# Nanobody mutations at the surface of a Peptidase M23 domain

The target was a Peptidase M23 domain-containing protein from Pseudomonadota: MPAAVSAKGWRWPAQGQLIGRFVAGDPKRQGIDIAGNAGQPVLAAADGVVVYSGAGLVGYGELIIVKHSDEWLSAYAHNRRRLVGEGAQVKAGQQIAELGRTGTSRDMLHFEVRRNGKPVDPLQVLPPP

The starting binder was a nanobody (VHH): QVQLAETGGGLVQPGGARTLSCAASESLDNFLFMGWYRQAPGKPRELVAEILRTGKTTYGDSLKGRFTISRDNAANTVNLQMNNLAPEDTALYYCNANPIFRRGGGKYWGQGTQVTVSS

The two are predicted to dock like this:
Amino acid sequence: MPAAVSAKGWRWPAQGQLIGRFVAGDPKRQGIDIAGNAGQPVLAAADGVVVYSGAGLVGYGELIIVKHSDEWLSAYAHNRRRLVGEGAQVKAGQQIAELGRTGTSRDMLHFEVRRNGKPVDPLQVLPPP
Amino acid sequence: QVQLAETGGGLVQPGGARTLSCAASESLDNFLFMGWYRQAPGKPRELVAEILRTGKTTYGDSLKGRFTISRDNAANTVNLQMNNLAPEDTALYYCNANPIFRRGGGKYWGQGTQVTVSS
Repeated sequence: MPAAVSAKGWRWPAQGQLIGRFVAGDPKRQGIDIAGNAGQPVLAAADGVVVYSGAGLVGYGELIIVKHSDEWLSAYAHNRRRLVGEGAQVKAGQQIAELGRTGTSRDMLHFEVRRNGKPVDPLQVLPPP
Repeated sequence: QVQLAETGGGLVQPGGARTLSCAASESLDNFLFMGWYRQAPGKPRELVAEILRTGKTTYGDSLKGRFTISRDNAANTVNLQMNNLAPEDTALYYCNANPIFRRGGGKYWGQGTQVTVSS
């Protein structure tokens, strides 16, 4: 089954119900939340290089950040297990983590996109659901 | 509130060398990556070199081999060694830093340092 890809080459990082949305200016709503099952694959949304792989940022749990270009970053939070380390090259659709609930109260993926360092609504770059 | 201060610019003769330095107001460990960009008059700003937390480097298409980026964690500096300079390297050179995710977000830019290669 082919995965949907946006015009910019982005794809959804996990399958599941959207349970939280981006709200501009709200520090608690800096991305989207996708409900899922523990151990479910978390996929890189676009090609890039891993620039962070750790658990050192409060509120994110086990976290991966991927740099896609000079302009774009994405972040993948609450994983139960990270599968890639800093410096790794990743391709869109490559599994980079297992979904979990680290740093949160339920199994979900928290997914952020930043443009020039500022959080933006990930729905603006992801393909239509 | 991160401040970036570029030094090392100035007038240089063709074939010469320069080292630019970018001093950050806080530990380099607070950034995902840092880099140098340049802008010549009438041209868009372009990437010169970038360095990740891991030390991995990337260079602009035509600059590899003449320019070397490095980081000095003890000094909180990211340095650009430029060799065999030519008039086309004349530009305002900017330091850029990309913070680990935190409140306030965004990228930080220095004010730039001018490098002028005179014929």

The site combined a strand surface, including target Val51, Tyr52, Ile65, Lys67, Leu73 and Arg114, with loops carrying target Leu57, Asp70, Glu86 and Asn116. Numbering is sequential along each chain and follows no antibody scheme. All structures and outcomes were computed, and none was confirmed by experiment. Each variant was built on and compared with the current lead, initially the starting nanobody.

## CDR2 and CDR1 at the strand surface

The first variant changed Leu52 to Ser and Arg53 to Asp in CDR2. Leu52 had rested on target Val51, and Arg53 had formed a salt bridge with target Glu86. In our computational screen, the pair was predicted to weaken binding greatly. No reliable pose emerged, plausibly because a hydrophobic contact was removed and an acid now faced an acid.

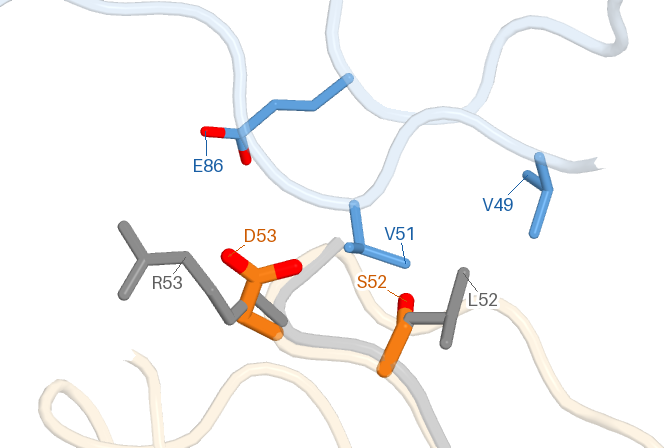
Leu52 to Ser and Arg53 to Asp, overlaid on the earlier pose near target Val51 and Glu86, with old side chains gray, new ones orange and target residues blue. Throughout, dashed lines are the polar contacts of just the one model drawn; the text counts only contacts that most of the models share.

In CDR1, Leu32 to Tyr was combined with Phe33 to Leu. Leu32 had contacted target Val51, Tyr52 and Ile65, and Phe33 target Val51, Lys67 and Leu73. The modelled hold on the target was much weaker. Tyr32 reached target Val51 and Leu73, and Leu33 only Lys67, suggesting poorer coverage of the hydrophobic strands.

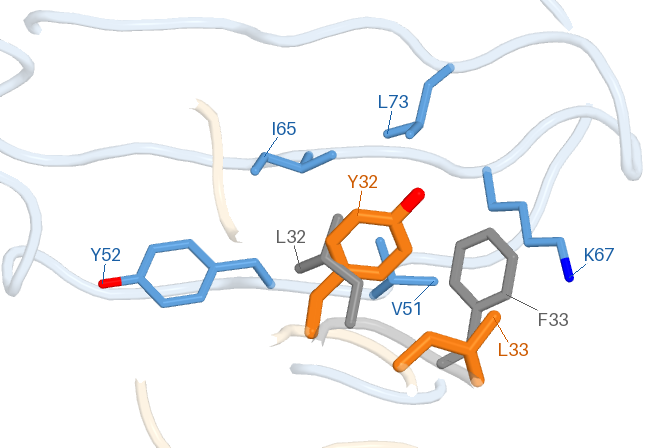
Leu32 to Tyr and Phe33 to Leu beside target Val51, Tyr52, Ile65, Lys67 and Leu73.

## CDR3 and the adjoining CDR2 contacts

Arg53 to Lys altered the partner of target Glu86, while Phe101 to Arg replaced a CDR3 ring lying against target Ile65, Leu73, Ala75 and Arg114. Predicted affinity was reduced. Lys53 formed no salt bridge, and Arg101 traded the ring's packing for a positive charge near target Arg114, a likely repulsion.

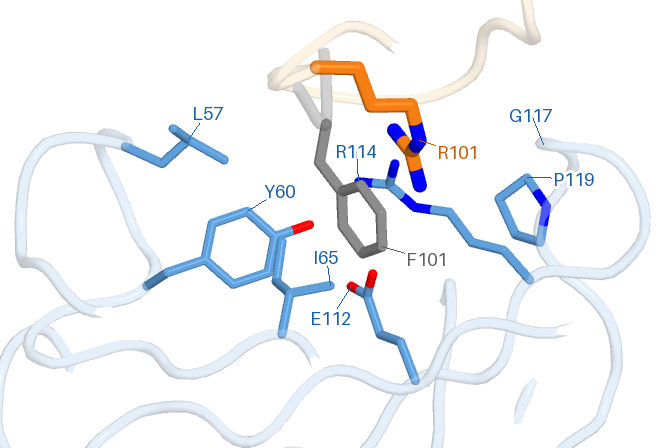
Phe101 to Arg near target Tyr60, Ile65 and Arg114.

Ile100 to Leu was paired with Lys107 to Trp. Ile100 had touched target Leu57, while Lys107 had hydrogen-bonded to the backbone of target Asp70 and leaned on Asn116. The model indicated that the pair disfavored complex formation. Trp107 spread over target Lys67, Asp70, Glu71, Leu73 and Asn116, but this apparently did not offset losing the Asp70 bond and all steady contact at binder position 100.

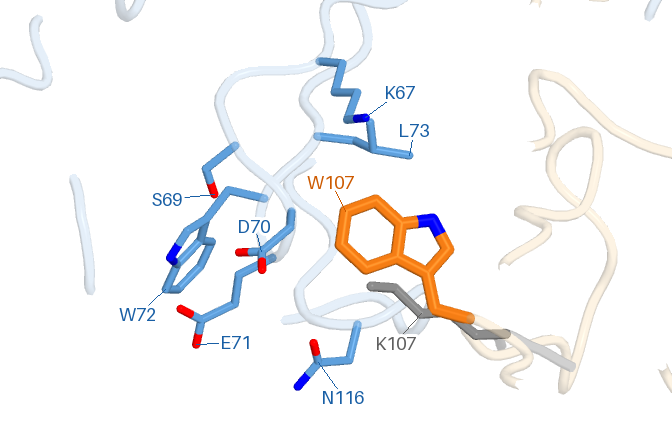
Lys107 to Trp among target Lys67, Asp70, Glu71, Leu73 and Asn116.

The same two residues were next changed differently, Ile100 to Met and Lys107 to His. This binder was predicted to grip the target less well. Met100 still met target Leu57 and His107 target Asn116, but the Asp70 bond was lost, as was the contact between binder Phe101 and target Leu73. Either loss could have contributed.

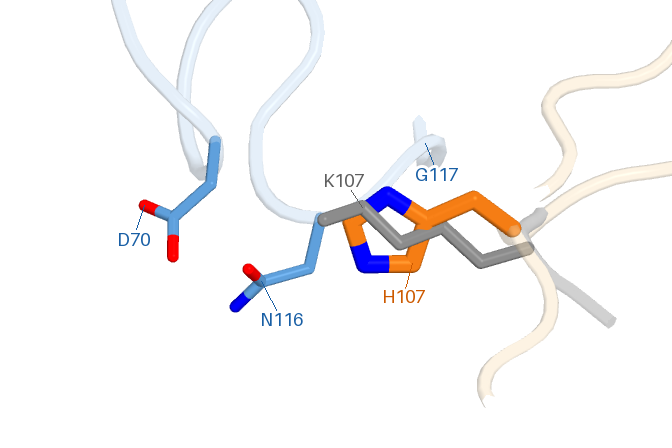
Lys107 to His near target Asp70, Asn116 and Gly117.

Leu52 to Val shortened the side chain on target Val51, and Gly106 to Glu changed a residue that only brushed target Asn116, Gly117 and Lys118. Together they lowered computed affinity sharply. Both new residues retained similar contacts, although binder Thr54 stopped packing against target Glu86 and binder Phe101 left target Leu73. These changes did not clearly explain so large a drop.

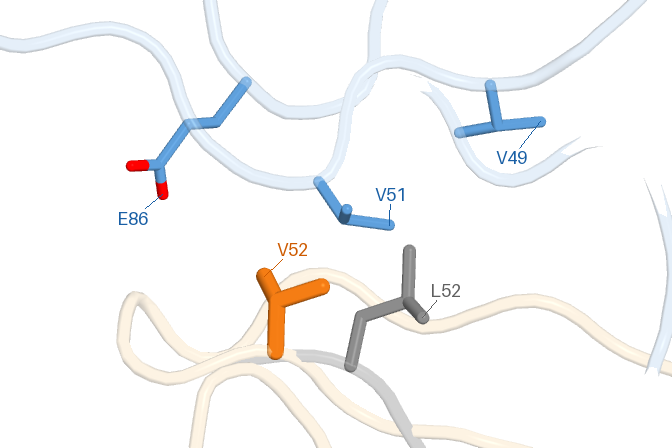
Leu52 to Val beside target Val49, Val51 and Glu86.

Lys56 to Gln changed a CDR2 residue skimming target Val49, Gly87 and Gln89, and Lys107 to Leu replaced the hydrogen-bond donor to target Asp70. The screen predicted weaker binding. Gln56 stayed peripheral, and Leu107 kept only target Asn116. The missing Asp70 bond and another loss of the contact between binder Phe101 and target Leu73 were possible causes.

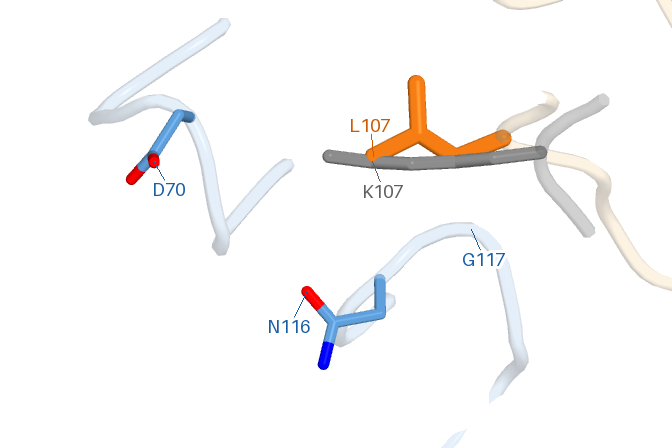
Lys107 to Leu near target Asp70, Asn116 and Gly117.

## The Glu86 and Gly117 loops and the intervening surface

Thr54 to Asn, Ile100 to Leu and Arg103 to Gly were introduced together. Thr54 had rested on target Glu86 and Ile100 on target Leu57, while Arg103 had no stable partner. The predicted hold was stronger, and this variant became the current lead. The Asn54 amide, a good polar partner for an exposed loop, accompanied a new hydrogen bond to the target Glu86 backbone. Leu100 now reached target Tyr52 and Leu57, unlike in the Trp107 variant, and Gly103 grazed target Arg114. No single mutation could be credited.

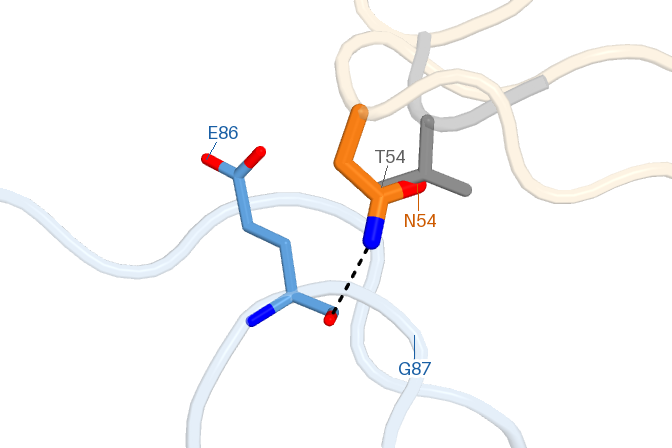
Thr54 to Asn beside target Glu86 and Gly87.

Glu50 to Leu replaced an acid that formed a salt bridge with target Lys67 despite lying near Asp70, and Leu52 to Thr altered the contact with target Val51. Predicted affinity was greatly reduced. Leu50 still touched target Lys67, and Thr52 kept Val51 while hydrogen-bonding to Glu86. However, the salt bridges from binder positions 50 and 53 both disappeared, which probably outweighed the new bond.

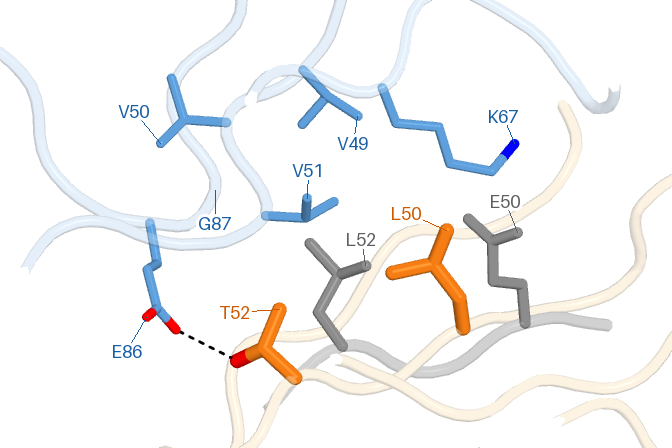
Leu52 to Thr and Glu50 to Leu near target Val51, Lys67 and Glu86.

Gly103 to Ser and Gly106 to Thr added side chains to CDR3. Gly103 had grazed target Arg114, and Gly106 had made a backbone hydrogen bond with target Gly117. The pair was expected to disfavor complex formation. Ser103 had no lasting contact and Thr106 lost the bond, perhaps because the loop needed backbone angles that glycine adopts most easily.

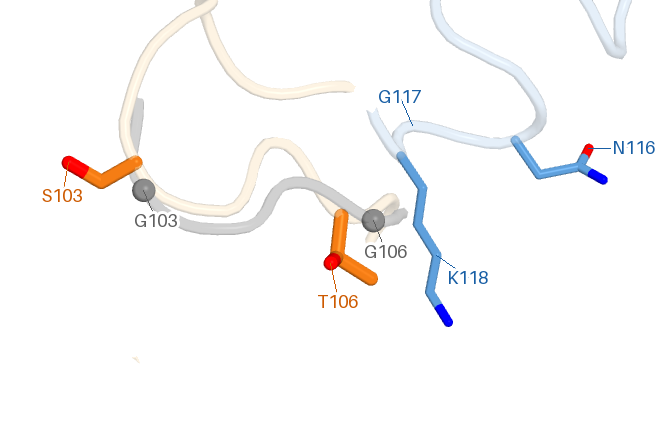
Gly106 to Thr and Gly103 to Ser near target Asn116, Gly117 and Lys118.

The next variant carried Arg53 to Gln, Leu100 to Ile and Arg102 to His. Arg53 had engaged target Tyr52 and Glu86, Leu100 had met target Tyr52 and Leu57, and Arg102 had no steady partner. The modelled grip was far worse. Gln53 fell out of contact, Ile100 kept only target Leu57, and His102 merely brushed target Arg114. Losing the salt bridge and both contacts with target Tyr52 likely mattered.

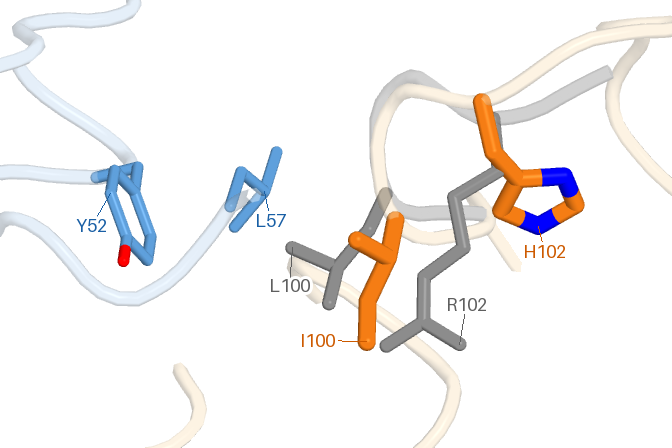
Arg102 to His and Leu100 to Ile, with target Tyr52 and Leu57.

Arg53 to Trp again replaced the partner of target Tyr52 and Glu86, while Gly104 to His changed a residue at the fringe of target Lys118 and Pro119. These mutations lowered predicted affinity steeply. The complex could not be modelled with confidence, so the cause was uncertain, though tryptophan cannot supply a salt bridge.

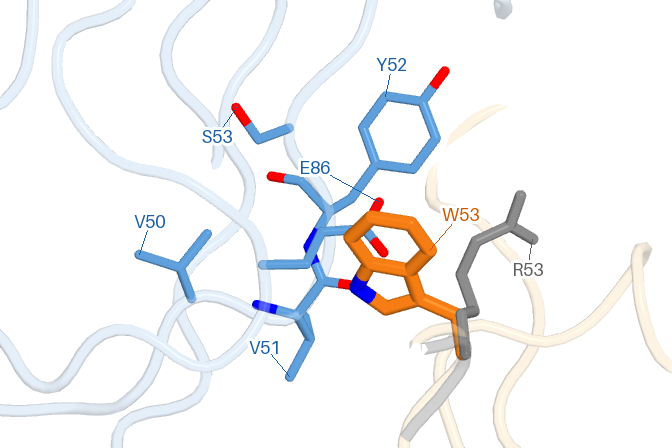
Arg53 to Trp, overlaid on the earlier pose near target Val51, Tyr52 and Glu86.

## CDR3 and the surface around target Tyr60 and Arg114

Leu32 to Trp, Leu100 to Trp and Gly106 to Gln enlarged three residues. Leu32 had covered target Val51, Tyr52 and Ile65, Leu100 target Tyr52 and Leu57, and Gly106 had bonded to target Gly117. The screen predicted much weaker binding. Trp100 hydrogen-bonded to target Tyr60 and contacted Ile65, Leu73, Ala75, Glu112 and Arg114. However, Trp32 moved to target Tyr52 and Leu57, Gln106 lost the backbone bond, and binder Arg53 lost its salt bridge. The combined bulk may have displaced these anchors.

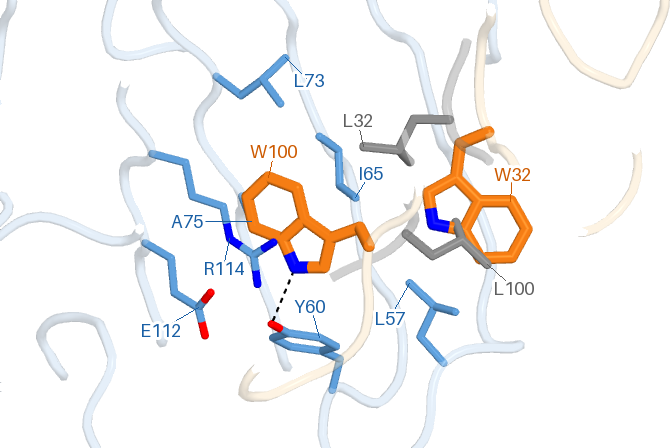
Leu100 to Trp and Leu32 to Trp, with target Leu57, Tyr60, Ile65, Leu73 and Arg114.

Leu100 to Phe changed the residue on target Tyr52 and Leu57, and Lys107 to Pro the one on target Asp70 and Asn116. The computed hold was stronger, making this variant the current lead. Phe100 lay against target Leu57, Tyr60, Ile65, Ala75 and Arg114, partly taking over from binder Phe101. Binder Arg102 also met target Tyr60, and binder Gly105 made a backbone bond with target Gly117. Pro107 kept only target Asn116, so the Asp70 bond was dispensable here. The ring probably suited this largely hydrophobic patch, although its effect was not separated from the proline's.

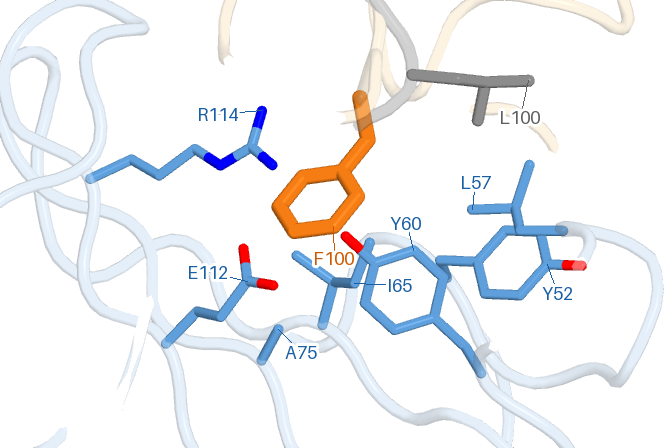
Leu100 to Phe among target Leu57, Tyr60, Ile65, Ala75 and Arg114.

Arg53 to Asn and Arg102 to Asn shortened two side chains. Arg53 had engaged target Tyr52 and Glu86, while Arg102 had touched target Tyr60 and bonded to the Val58 backbone. Predicted affinity was sharply reduced. Asn53 made no stable contact, Asn102 only skimmed target Leu57 and Val58, and the pose shifted. Asparagine presumably lacked the reach and charge to stand in for arginine.

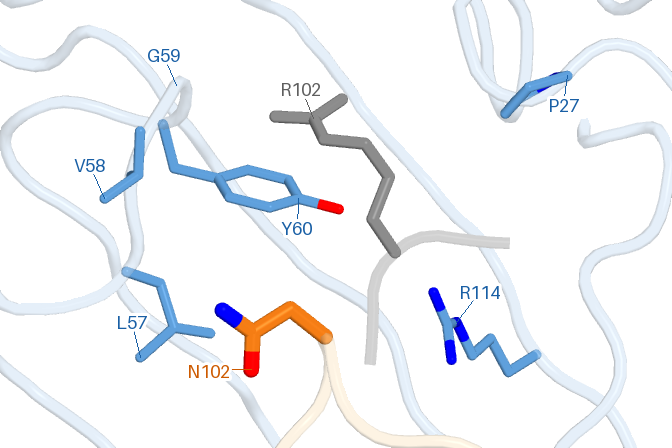
Arg102 to Asn near target Leu57, Val58, Gly59 and Tyr60.

## The bases of CDR1 and CDR3

Phe31 to Met and Asn98 to Met changed two residues without steady target contacts. The model suggested that the pair strongly disfavored complex formation. Met31 remained out of contact and Met98 met target Leu73, while the pose shifted and binder Asn54 lost its bond to target Glu86. Phe31 may have supported the shape of CDR1, but the contacts did not establish this.

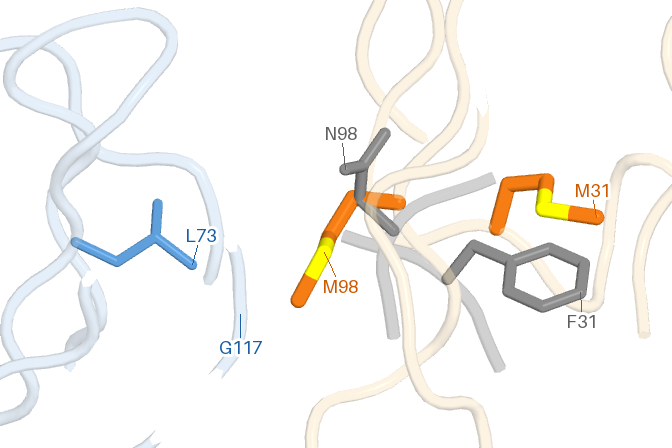
Asn98 to Met and Phe31 to Met, with target Leu73 and Gly117.

Asn98 to Met was also paired with Pro99 to Gly, again at residues lacking stable target contacts. This binder was predicted to grip the target better and became the current lead. Met98 now rested on target Gly117, and Gly99 made no steady contact. Binder Arg102 switched its bond to the target Gly59 backbone, and the backbone of binder Gly104 bonded to target Arg114, while binder Gly105 released target Gly117. Glycine may have let CDR3 settle differently, since Met98 had not sufficed alongside Met31.

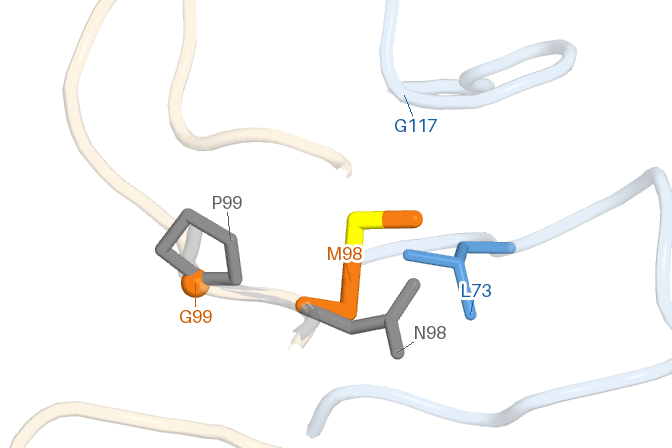
Asn98 to Met and Pro99 to Gly near target Leu73 and Gly117.

## The interface as a whole

This last variant was the best overall, with a confidently modelled interface and far stronger predicted binding than the start. It carried Thr54 to Asn, Asn98 to Met, Pro99 to Gly, Ile100 to Phe, Arg103 to Gly and Lys107 to Pro.

Its sequence was: QVQLAETGGGLVQPGGARTLSCAASESLDNFLFMGWYRQAPGKPRELVAEILRNGKTTYGDSLKGRFTISRDNAANTVNLQMNNLAPEDTALYYCNAMGFFRGGGGPYWGQGTQVTVSS

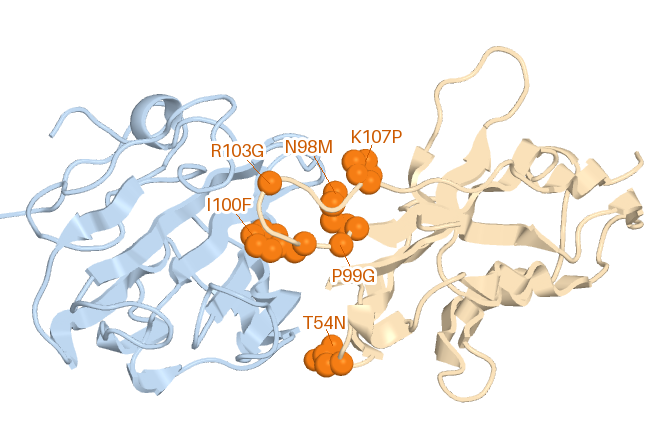
The final complex, with the target pale blue, the binder pale orange and side chains differing from the start as orange spheres.

The predictions favored hydrophobic coverage of the target's strands by binder Leu32, Phe33 and Leu52, all meeting target Val51, with Phe100 spanning the patch from target Leu57 to Arg114. Around this core they favored an acid at binder position 50 for target Lys67, arginine at 53 for target Glu86, and an amide at 54 for that residue's backbone. In CDR3, the preferred design placed Met98 on target Gly117, used Arg102 to reach target Pro27 and Gly59, and kept a glycine-rich loop that offered backbone bonds to target Arg114.

Because mutations were always combined, the cautions apply to combinations. The predictions disfavored variants that replaced binder Arg53 or Phe31, shrank Leu52, enlarged Leu32, added a side chain at Gly106, or put arginine at 101 beside target Arg114. Extra contacts from tryptophan did not rescue variants that lost existing ones.